A tyrosine on one helix of the target offers both an aromatic ring to lean against and a hydroxyl for hydrogen bonding, amid a surface that mixes nonpolar and charged side chains. The target is an antitoxin Xre/MbcA/ParS-like toxin-binding domain-containing protein from Pseudomonadota, and the binder is a 77-residue miniprotein. Every structure and binding effect described here is computed, not measured.

Target sequence: MQFATVQPVLARSDLPVITDEEAAALARTTVNLFRGWELTDAEARTLLGDMAQRTWARWKTGDIGRIDRDLRARMAILMGIHKALRYLFADPARGYAWIRKPNAAFAGRSALDVMLRGEITDLIDLRAYLDAERGAW

Starting binder: SKEIEKAEEKIEKELEEVKESLEKGGDLDEIEKELKEIEKKIDELAKKSGEKKRAKIRILYLFWIELEGQLYQRRKQ

Predicted structure:
């Protein structure tokens, strides 16, 4: 049992209540993550549960408003995905690039294609895949 | 608990200094080294706090991830 844990990022089975302060930090960090993933505005909005274009534009300028429970959960899972990728790839560039790479586990689609289906369960499934990949190593 | 709070404050100050260095175009290799050391401090503090996930430690790690992302962007340019 030498699986590396995704610390201190939330595990799916024991998610704590996300405070307003933590939610604001998640939002700021998500904007930066999506920049590193080179997402278009449309892609970013889809991953965040069909976020309104105007809301996303405000987030990119640092203007973060109220964040509902579903959006908090999505962002926490996305941070977990990023942390898992940082663990799996010593070279950060490979981790950032991985989400666009075709993958046999996704029937030749990329992880980004999976996430772009737009459901929180798609994010959960991707995170579970990455956790299994870490354990296989 | 006061020991943990002091460590959190020190880590936050260190992250703010890295943020300022990134904004001023500081040495990226030195920034990367500092971020790696800060990550170790956050991990150690998280272990010291036990399985209770203190919101402050999680916020510090998010701040760390944000700065790592900014470093990555600077290296691409």
């Amino acid at each position: 049992m030498q699986f590396a844990t995704v610390q201190p990022v939330l595990a799916r089975s024991d998610l704590p209540v996300i405070t307003d302060e933590e939610a604001a930090a998640l939002a700021r960090t998500t904007v930066n993550l999506f920049r590193g993933w080179e997402l278009t505005d449309a892609e970013a909005r889809t991953l965040l549960g069909d976020m309104a274009q105007r809301t996303w534009a405000r987030w990119k300028t640092g203007d973060i408003g109220r964040i509902d429970r579903d959006l908090r959960a999505r962002m926490a899972i996305l941070m977990g995905i990023h942390k898992a990728l940082r663990y799996l790839f010593a070279d950060p560039a490979r981790g950032y690039a991985w989400i666009r790479k075709p993958n046999a586990a996704f029937a030749g689609r990329s992880a980004l294609d999976v996430m772009l289906r737009g459901e929180i369960t798609d994010l959960i499934d991707l995170r579970a895949y990455l956790d299994a990949e870490r354990g296989a190593w | 608990s006061k020991e943990i709070e002091k460590a959190e404050e020190k880590i936050e100050k260190e992250l703010e200094e890295v943020k300022e260095s990134l904004e001023k175009g500081g040495d990226l290799d030195e920034i990367e080294k500092e971020l790696k050391e800060i990550e170790k401090k956050i991990d150690e503090l998280a272990k010291k706090s036990g399985e209770k996930k203190r919101a402050k430690i999680r916020i510090l790690y998010l701040f760390w991830i944000e700065l790592e992302g900014q470093l990555y962007q600077r290296r691409k340019q």

The binder engages mainly through its third helix. Its E68 hydrogen-bonds to that tyrosine, target Y96, while its L62 and I65 lie against target M79 and nearby residues. Binder R58 and K76 form salt bridges with target E22 and E38, respectively. Each substitution is made in the incumbent, the best binder so far, and judged against it.

## Design 1: E68L

E68L is predicted to diminish binding sharply. Leucine cannot reproduce the glutamate's hydrogen bond to target Y96, and the model finds no reliable placement for the binder. This suggests that the position needs a polar tip.

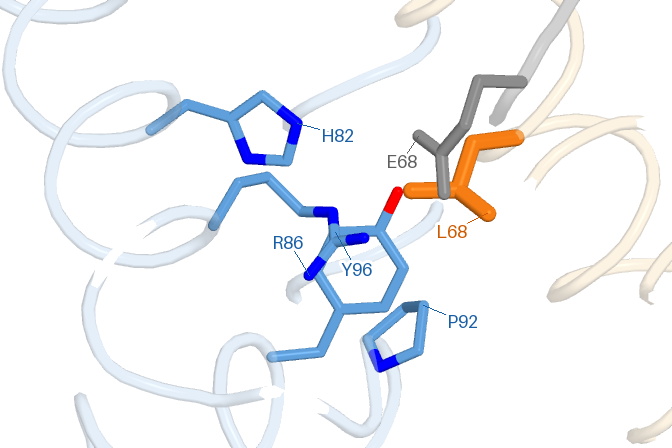
E68L, with the old side chain gray, the new one orange, and target H82, R86, P92 and Y96 blue. Dashes in these pictures mark polar contacts in a single prediction; the text goes by what most predictions agree on, which may be fewer bonds.

## Design 2: L62T

With L62T, predicted binding is greatly reduced. Threonine keeps the contacts with target A25 and L26 and the backbone hydrogen bond to T29, but no longer reaches M79. Salt bridges to target R86 and D14 also disappear. The shorter, more polar side chain probably fills this nonpolar patch poorly.

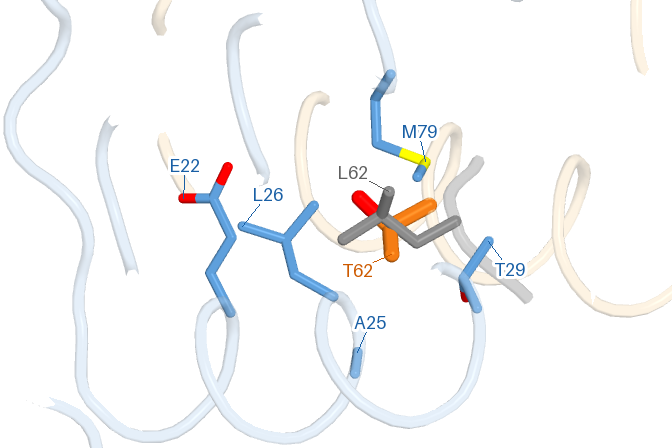
L62T among target E22, A25, L26, T29 and M79.

## Design 3: E68Q

E68Q underperforms in silico. Glutamine loses the hydrogen bond to target Y96 and only grazes P92, and binder K53 gives up its salt bridge with target D14. Since the amide nearly matches glutamate in shape, the charged carboxylate itself seems to matter.

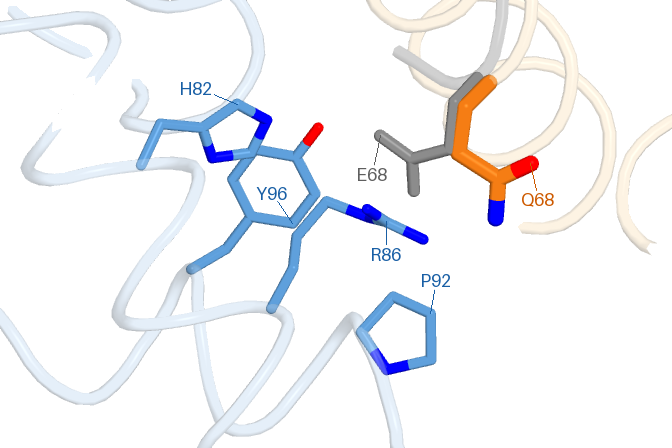
E68Q near target H82, R86, P92 and Y96.

## Design 4: G50D

G50D improves predicted binding and is carried forward. The position lies in the loop before the third helix, where neither residue holds a lasting contact with the target. An effect on loop shape is possible, but the contacts do not explain the gain.

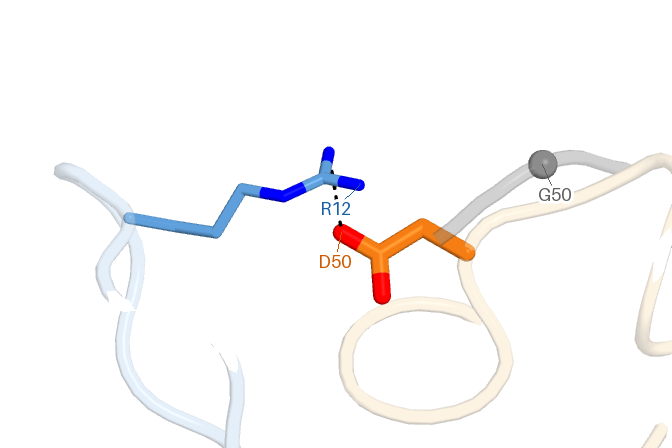
G50D, shown with target R12.

## Design 5: R58K and K76H

Together, R58K and K76H make the design much less likely to bind, by the model. Lysine preserves the salt bridge with target E22 but lacks arginine's hydrogen bond to the V17 backbone. At the helix's other end, histidine loses the bridge to target E38 and merely brushes A93. The binder also shifts, and neither substitution can be blamed alone.

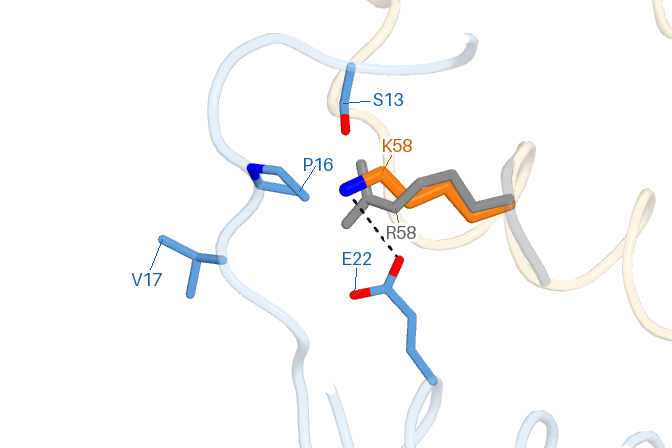
R58K beside target S13, P16, V17 and E22.

## Design 6: E66A and E68L

Pairing E66A with E68L strongly reduces predicted binding, leaving no dependable bound arrangement. In the incumbent, E66 only skims target T29 and N32, whereas E68 hydrogen-bonds to target H82 and Y96. Given its earlier result, E68L could account for the loss by itself.

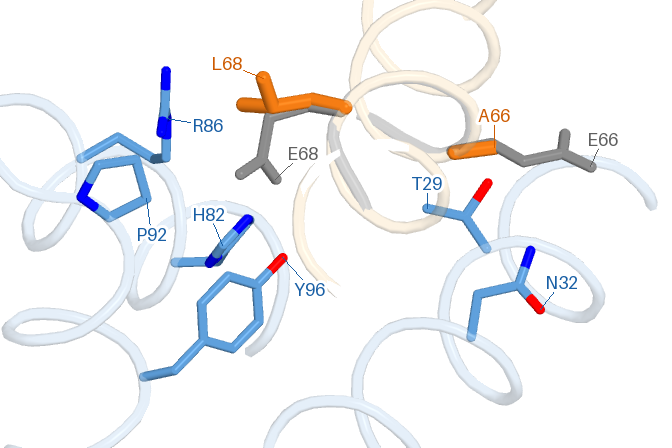
E66A and E68L laid onto the earlier design's pose, with target T29, N32, H82 and Y96.

## Design 7: K76V

K76V is predicted to diminish binding. Near the binder's C-terminus, lysine pairs with target E38, while the short, neutral valine finds no regular partner. As histidine also loses that bridge, reach and positive charge both appear useful here.

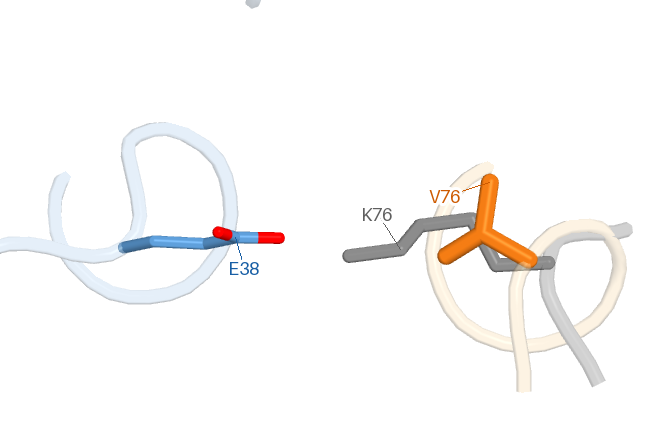
K76V and target E38.

## Design 8: I59V

Predicted binding is reduced by I59V. Both side chains, early in the third helix, rest against target E21 and E22, so the contacts give no clear cause. Isoleucine's extra carbon may cover the glutamates' hydrocarbon stems more fully.

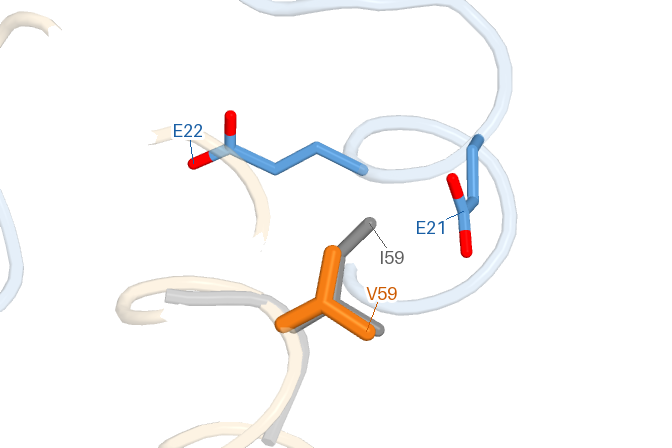
I59V against target E21 and E22.

## Design 9: A55Y

The A55Y design underperforms the incumbent in silico. At the start of the third helix, alanine scarcely meets target T19 and E22, while tyrosine lies against T19 and hydrogen-bonds to E21. These added contacts do not explain the decline, which may reflect a cost of accommodating the ring.

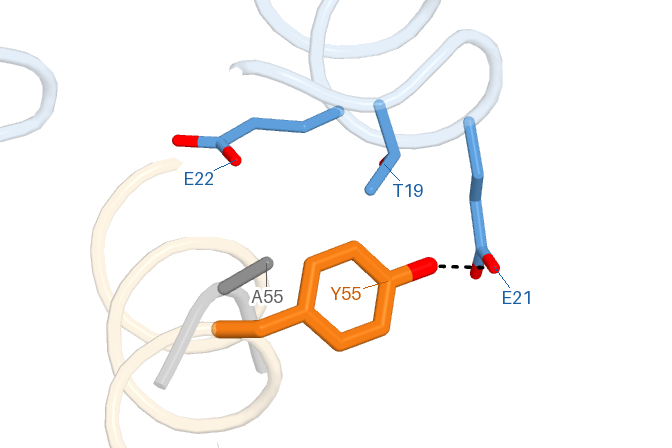
A55Y near target T19, E21 and E22.

## Design 10: I59D and L62M

Combining I59D and L62M makes binding far less likely, by the model, which cannot place the binder with confidence. Aspartate would bring negative charge to where isoleucine meets target E21 and E22, and methionine would replace a well-surrounded leucine with a more flexible chain. Either or both could be responsible.

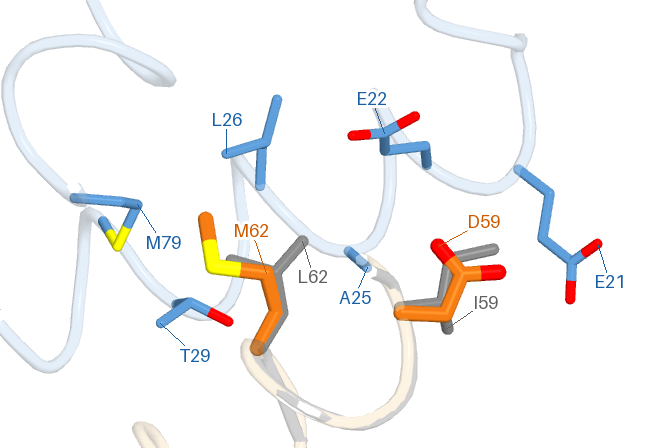
I59D and L62M laid onto the earlier design's pose, with target E21, E22, A25, L26, T29 and M79.

## Design 11: E17R and Q73K

E17R with Q73K greatly reduces predicted binding. Position 17, on the binder's first helix, has no stable target contact in either form. Lysine 73 loses glutamine's faint contact with target R35 and G36, and binder E68 stops resting on target Y96. Repulsion from target R35 is plausible, though the substitutions are not tested separately.

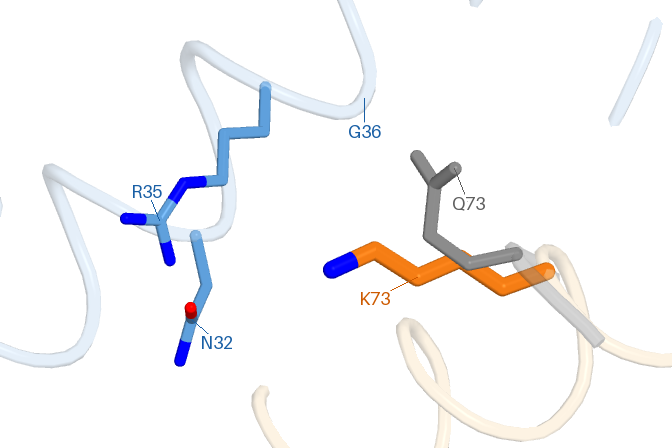
Q73K beside target N32, R35 and G36.

## Design 12: E51K and Y72V

E51K and Y72V together are predicted to diminish binding. The new loop lysine gains only a glancing contact with target P16. Valine still meets target Y96 but, unlike tyrosine, misses A93, and several contacts lapse along the helix. The smaller side chain may contribute, but its share is uncertain.

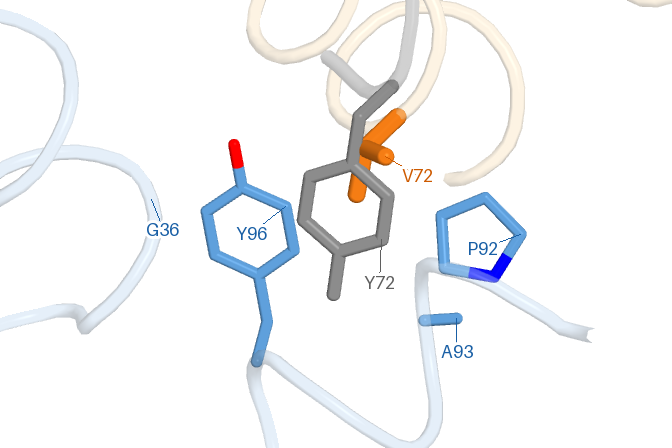
Y72V with target G36, P92, A93 and Y96.

## Design 13: L62Q

L62Q underperforms by a wide margin in silico, and no trustworthy complex emerges. Leucine nestles among target A25, L26, T29 and M79, where an amide would probably shed water without finding adequate partners. Like threonine, it points to a need for nonpolar bulk.

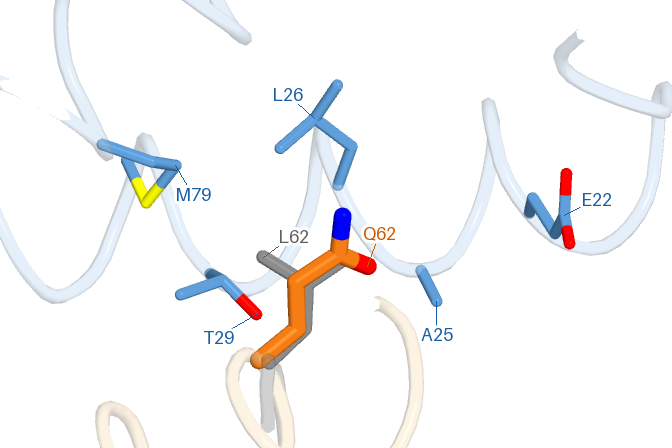
L62Q among target E22, A25, L26, T29 and M79.

## Design 14: G69V

G69V is predicted to boost binding, and it joins G50D in the incumbent. Glycine makes only marginal contact with target Y96, whereas valine settles against N32 and L33. It likely fills a vacant space between the third helix and the target, and replacing a flexible glycine may also steady the helix.

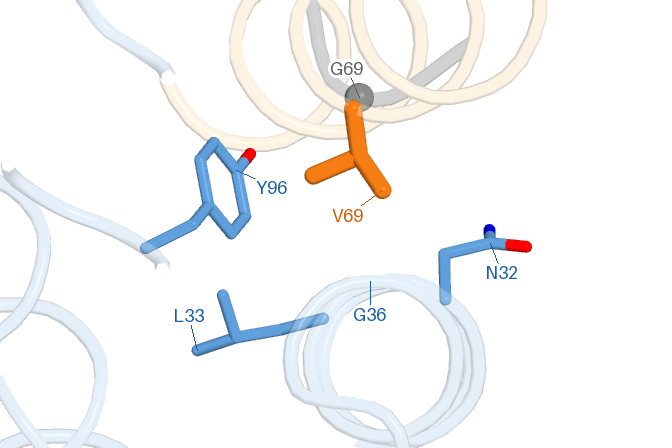
G69V near target N32, L33, G36 and Y96.

## Design 15: E66Q and Y72R

With E66Q and Y72R, predicted binding is reduced. Binder position 66 trades the incumbent's salt bridge with target R28 for a hydrogen bond to T29, while arginine keeps tyrosine's contacts with target A93 and Y96. New salt bridges to target K83 and R86 evidently do not compensate. The lost charge pair or the lost ring could be the cause.

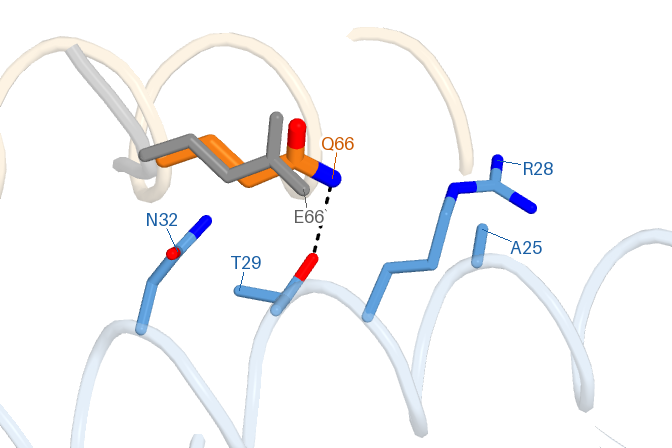
E66Q beside target A25, R28, T29 and N32.

## Design 16: A55R

A55R leaves the design less likely to bind, by the model. Arginine only skirts target V17, T19 and E22, and binder R58 loses its hydrogen bond to the target V17 backbone. Taken with A55Y, this suggests that large side chains suit the position poorly.

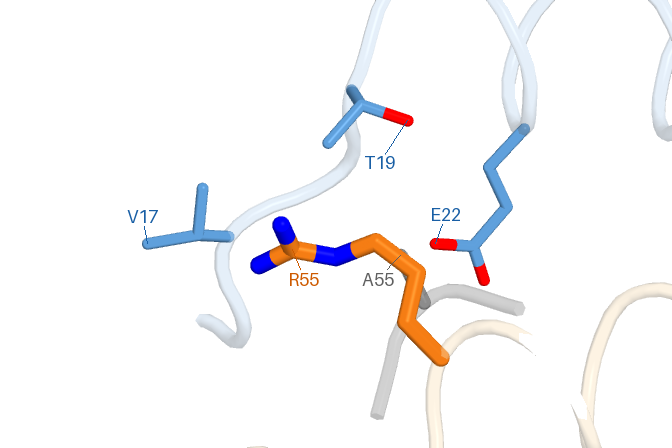
A55R near target V17, T19 and E22.

## Design 17: K19E

Predicted binding is essentially unchanged by K19E, so the incumbent stays. Neither residue at this first-helix position engages the target, which fits its tolerance of charge reversal. New polar contacts elsewhere, with target K83 and N32, bring no evident benefit.

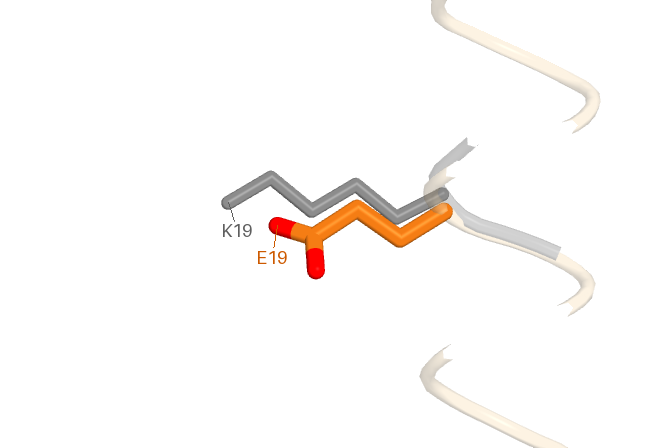
K19E, with no target residue close enough to draw.

## Design 18: K52T and I65Q

K52T plus I65Q is predicted to diminish binding substantially. The loop threonine sits more firmly on target P16 than lysine does. Glutamine keeps contact with target M79 and H82 and hydrogen-bonds to the M79 backbone, but loses T29. Burying a polar group mid-interface is a likely cost, although the pairing prevents a firm assignment.

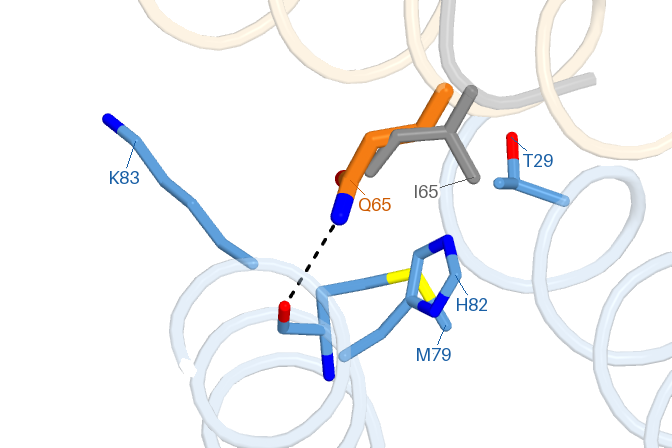
I65Q among target T29, M79, H82 and K83.

## Design 19: R54Q and Q73L

The design carrying R54Q and Q73L outperforms the incumbent in silico, and both substitutions are kept. Leucine 73 extends glutamine's contact with target G36 to R35, plausibly along that arginine's hydrocarbon stem. Glutamine 54 lightly meets target M1, where arginine has no regular partner. Binder A46 and R58 also gain contact with M1, while target R86 switches its salt bridge from binder E68 to E39. The credit belongs to the pair.

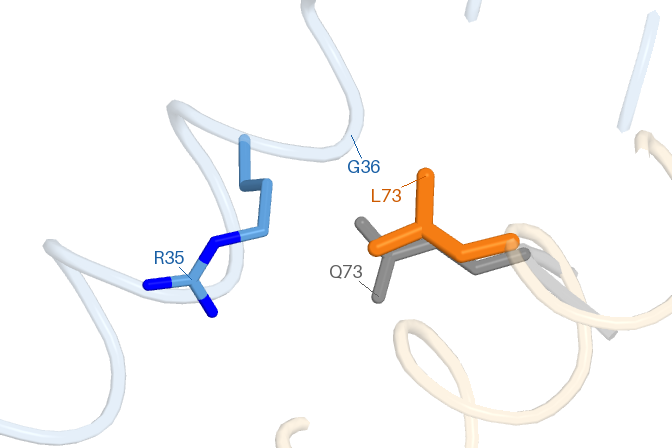
Q73L beside target R35 and G36.

## The resulting binder

Design 19 is the best overall. It carries G50D, R54Q, G69V and Q73L, its interface is modelled with confidence, and its predicted binding is greatly improved over the start.

Final binder: SKEIEKAEEKIEKELEEVKESLEKGGDLDEIEKELKEIEKKIDELAKKSDEKKQAKIRILYLFWIELEVQLYLRRKQ

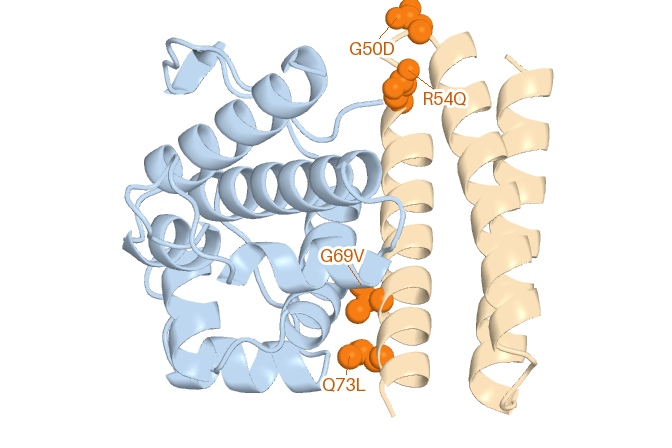
The whole final complex, with the target pale blue, the binder pale orange, and side chains that differ from the start as orange spheres.

## What the target wants

The predictions favor a helix with a nonpolar stripe and well-placed charges along its margins. Binder L62 belongs against target A25, L26, T29 and M79, flanked by isoleucines at 59 and probably 65. Valine at 69 extends the stripe to target N32 and L33. Binder Y72 and L73 continue it toward target Y96 and R35, though their evidence comes from paired substitutions.

Among the binder's charges, the model prefers glutamate at 68, facing target H82 and Y96, and lysine at 76, facing target E38. Binder R58, paired with target E22, and binder E66 appear worth keeping, with less certainty. Aspartate at loop position 50 is favored for reasons the contacts leave open.

The predictions argue against polar residues in the middle of the stripe, a neutral replacement at 68, shorter side chains at 59 or 76, and bulk at 55. More tentatively, they discourage an acid beside target E21 and E22 or a base beside target R35.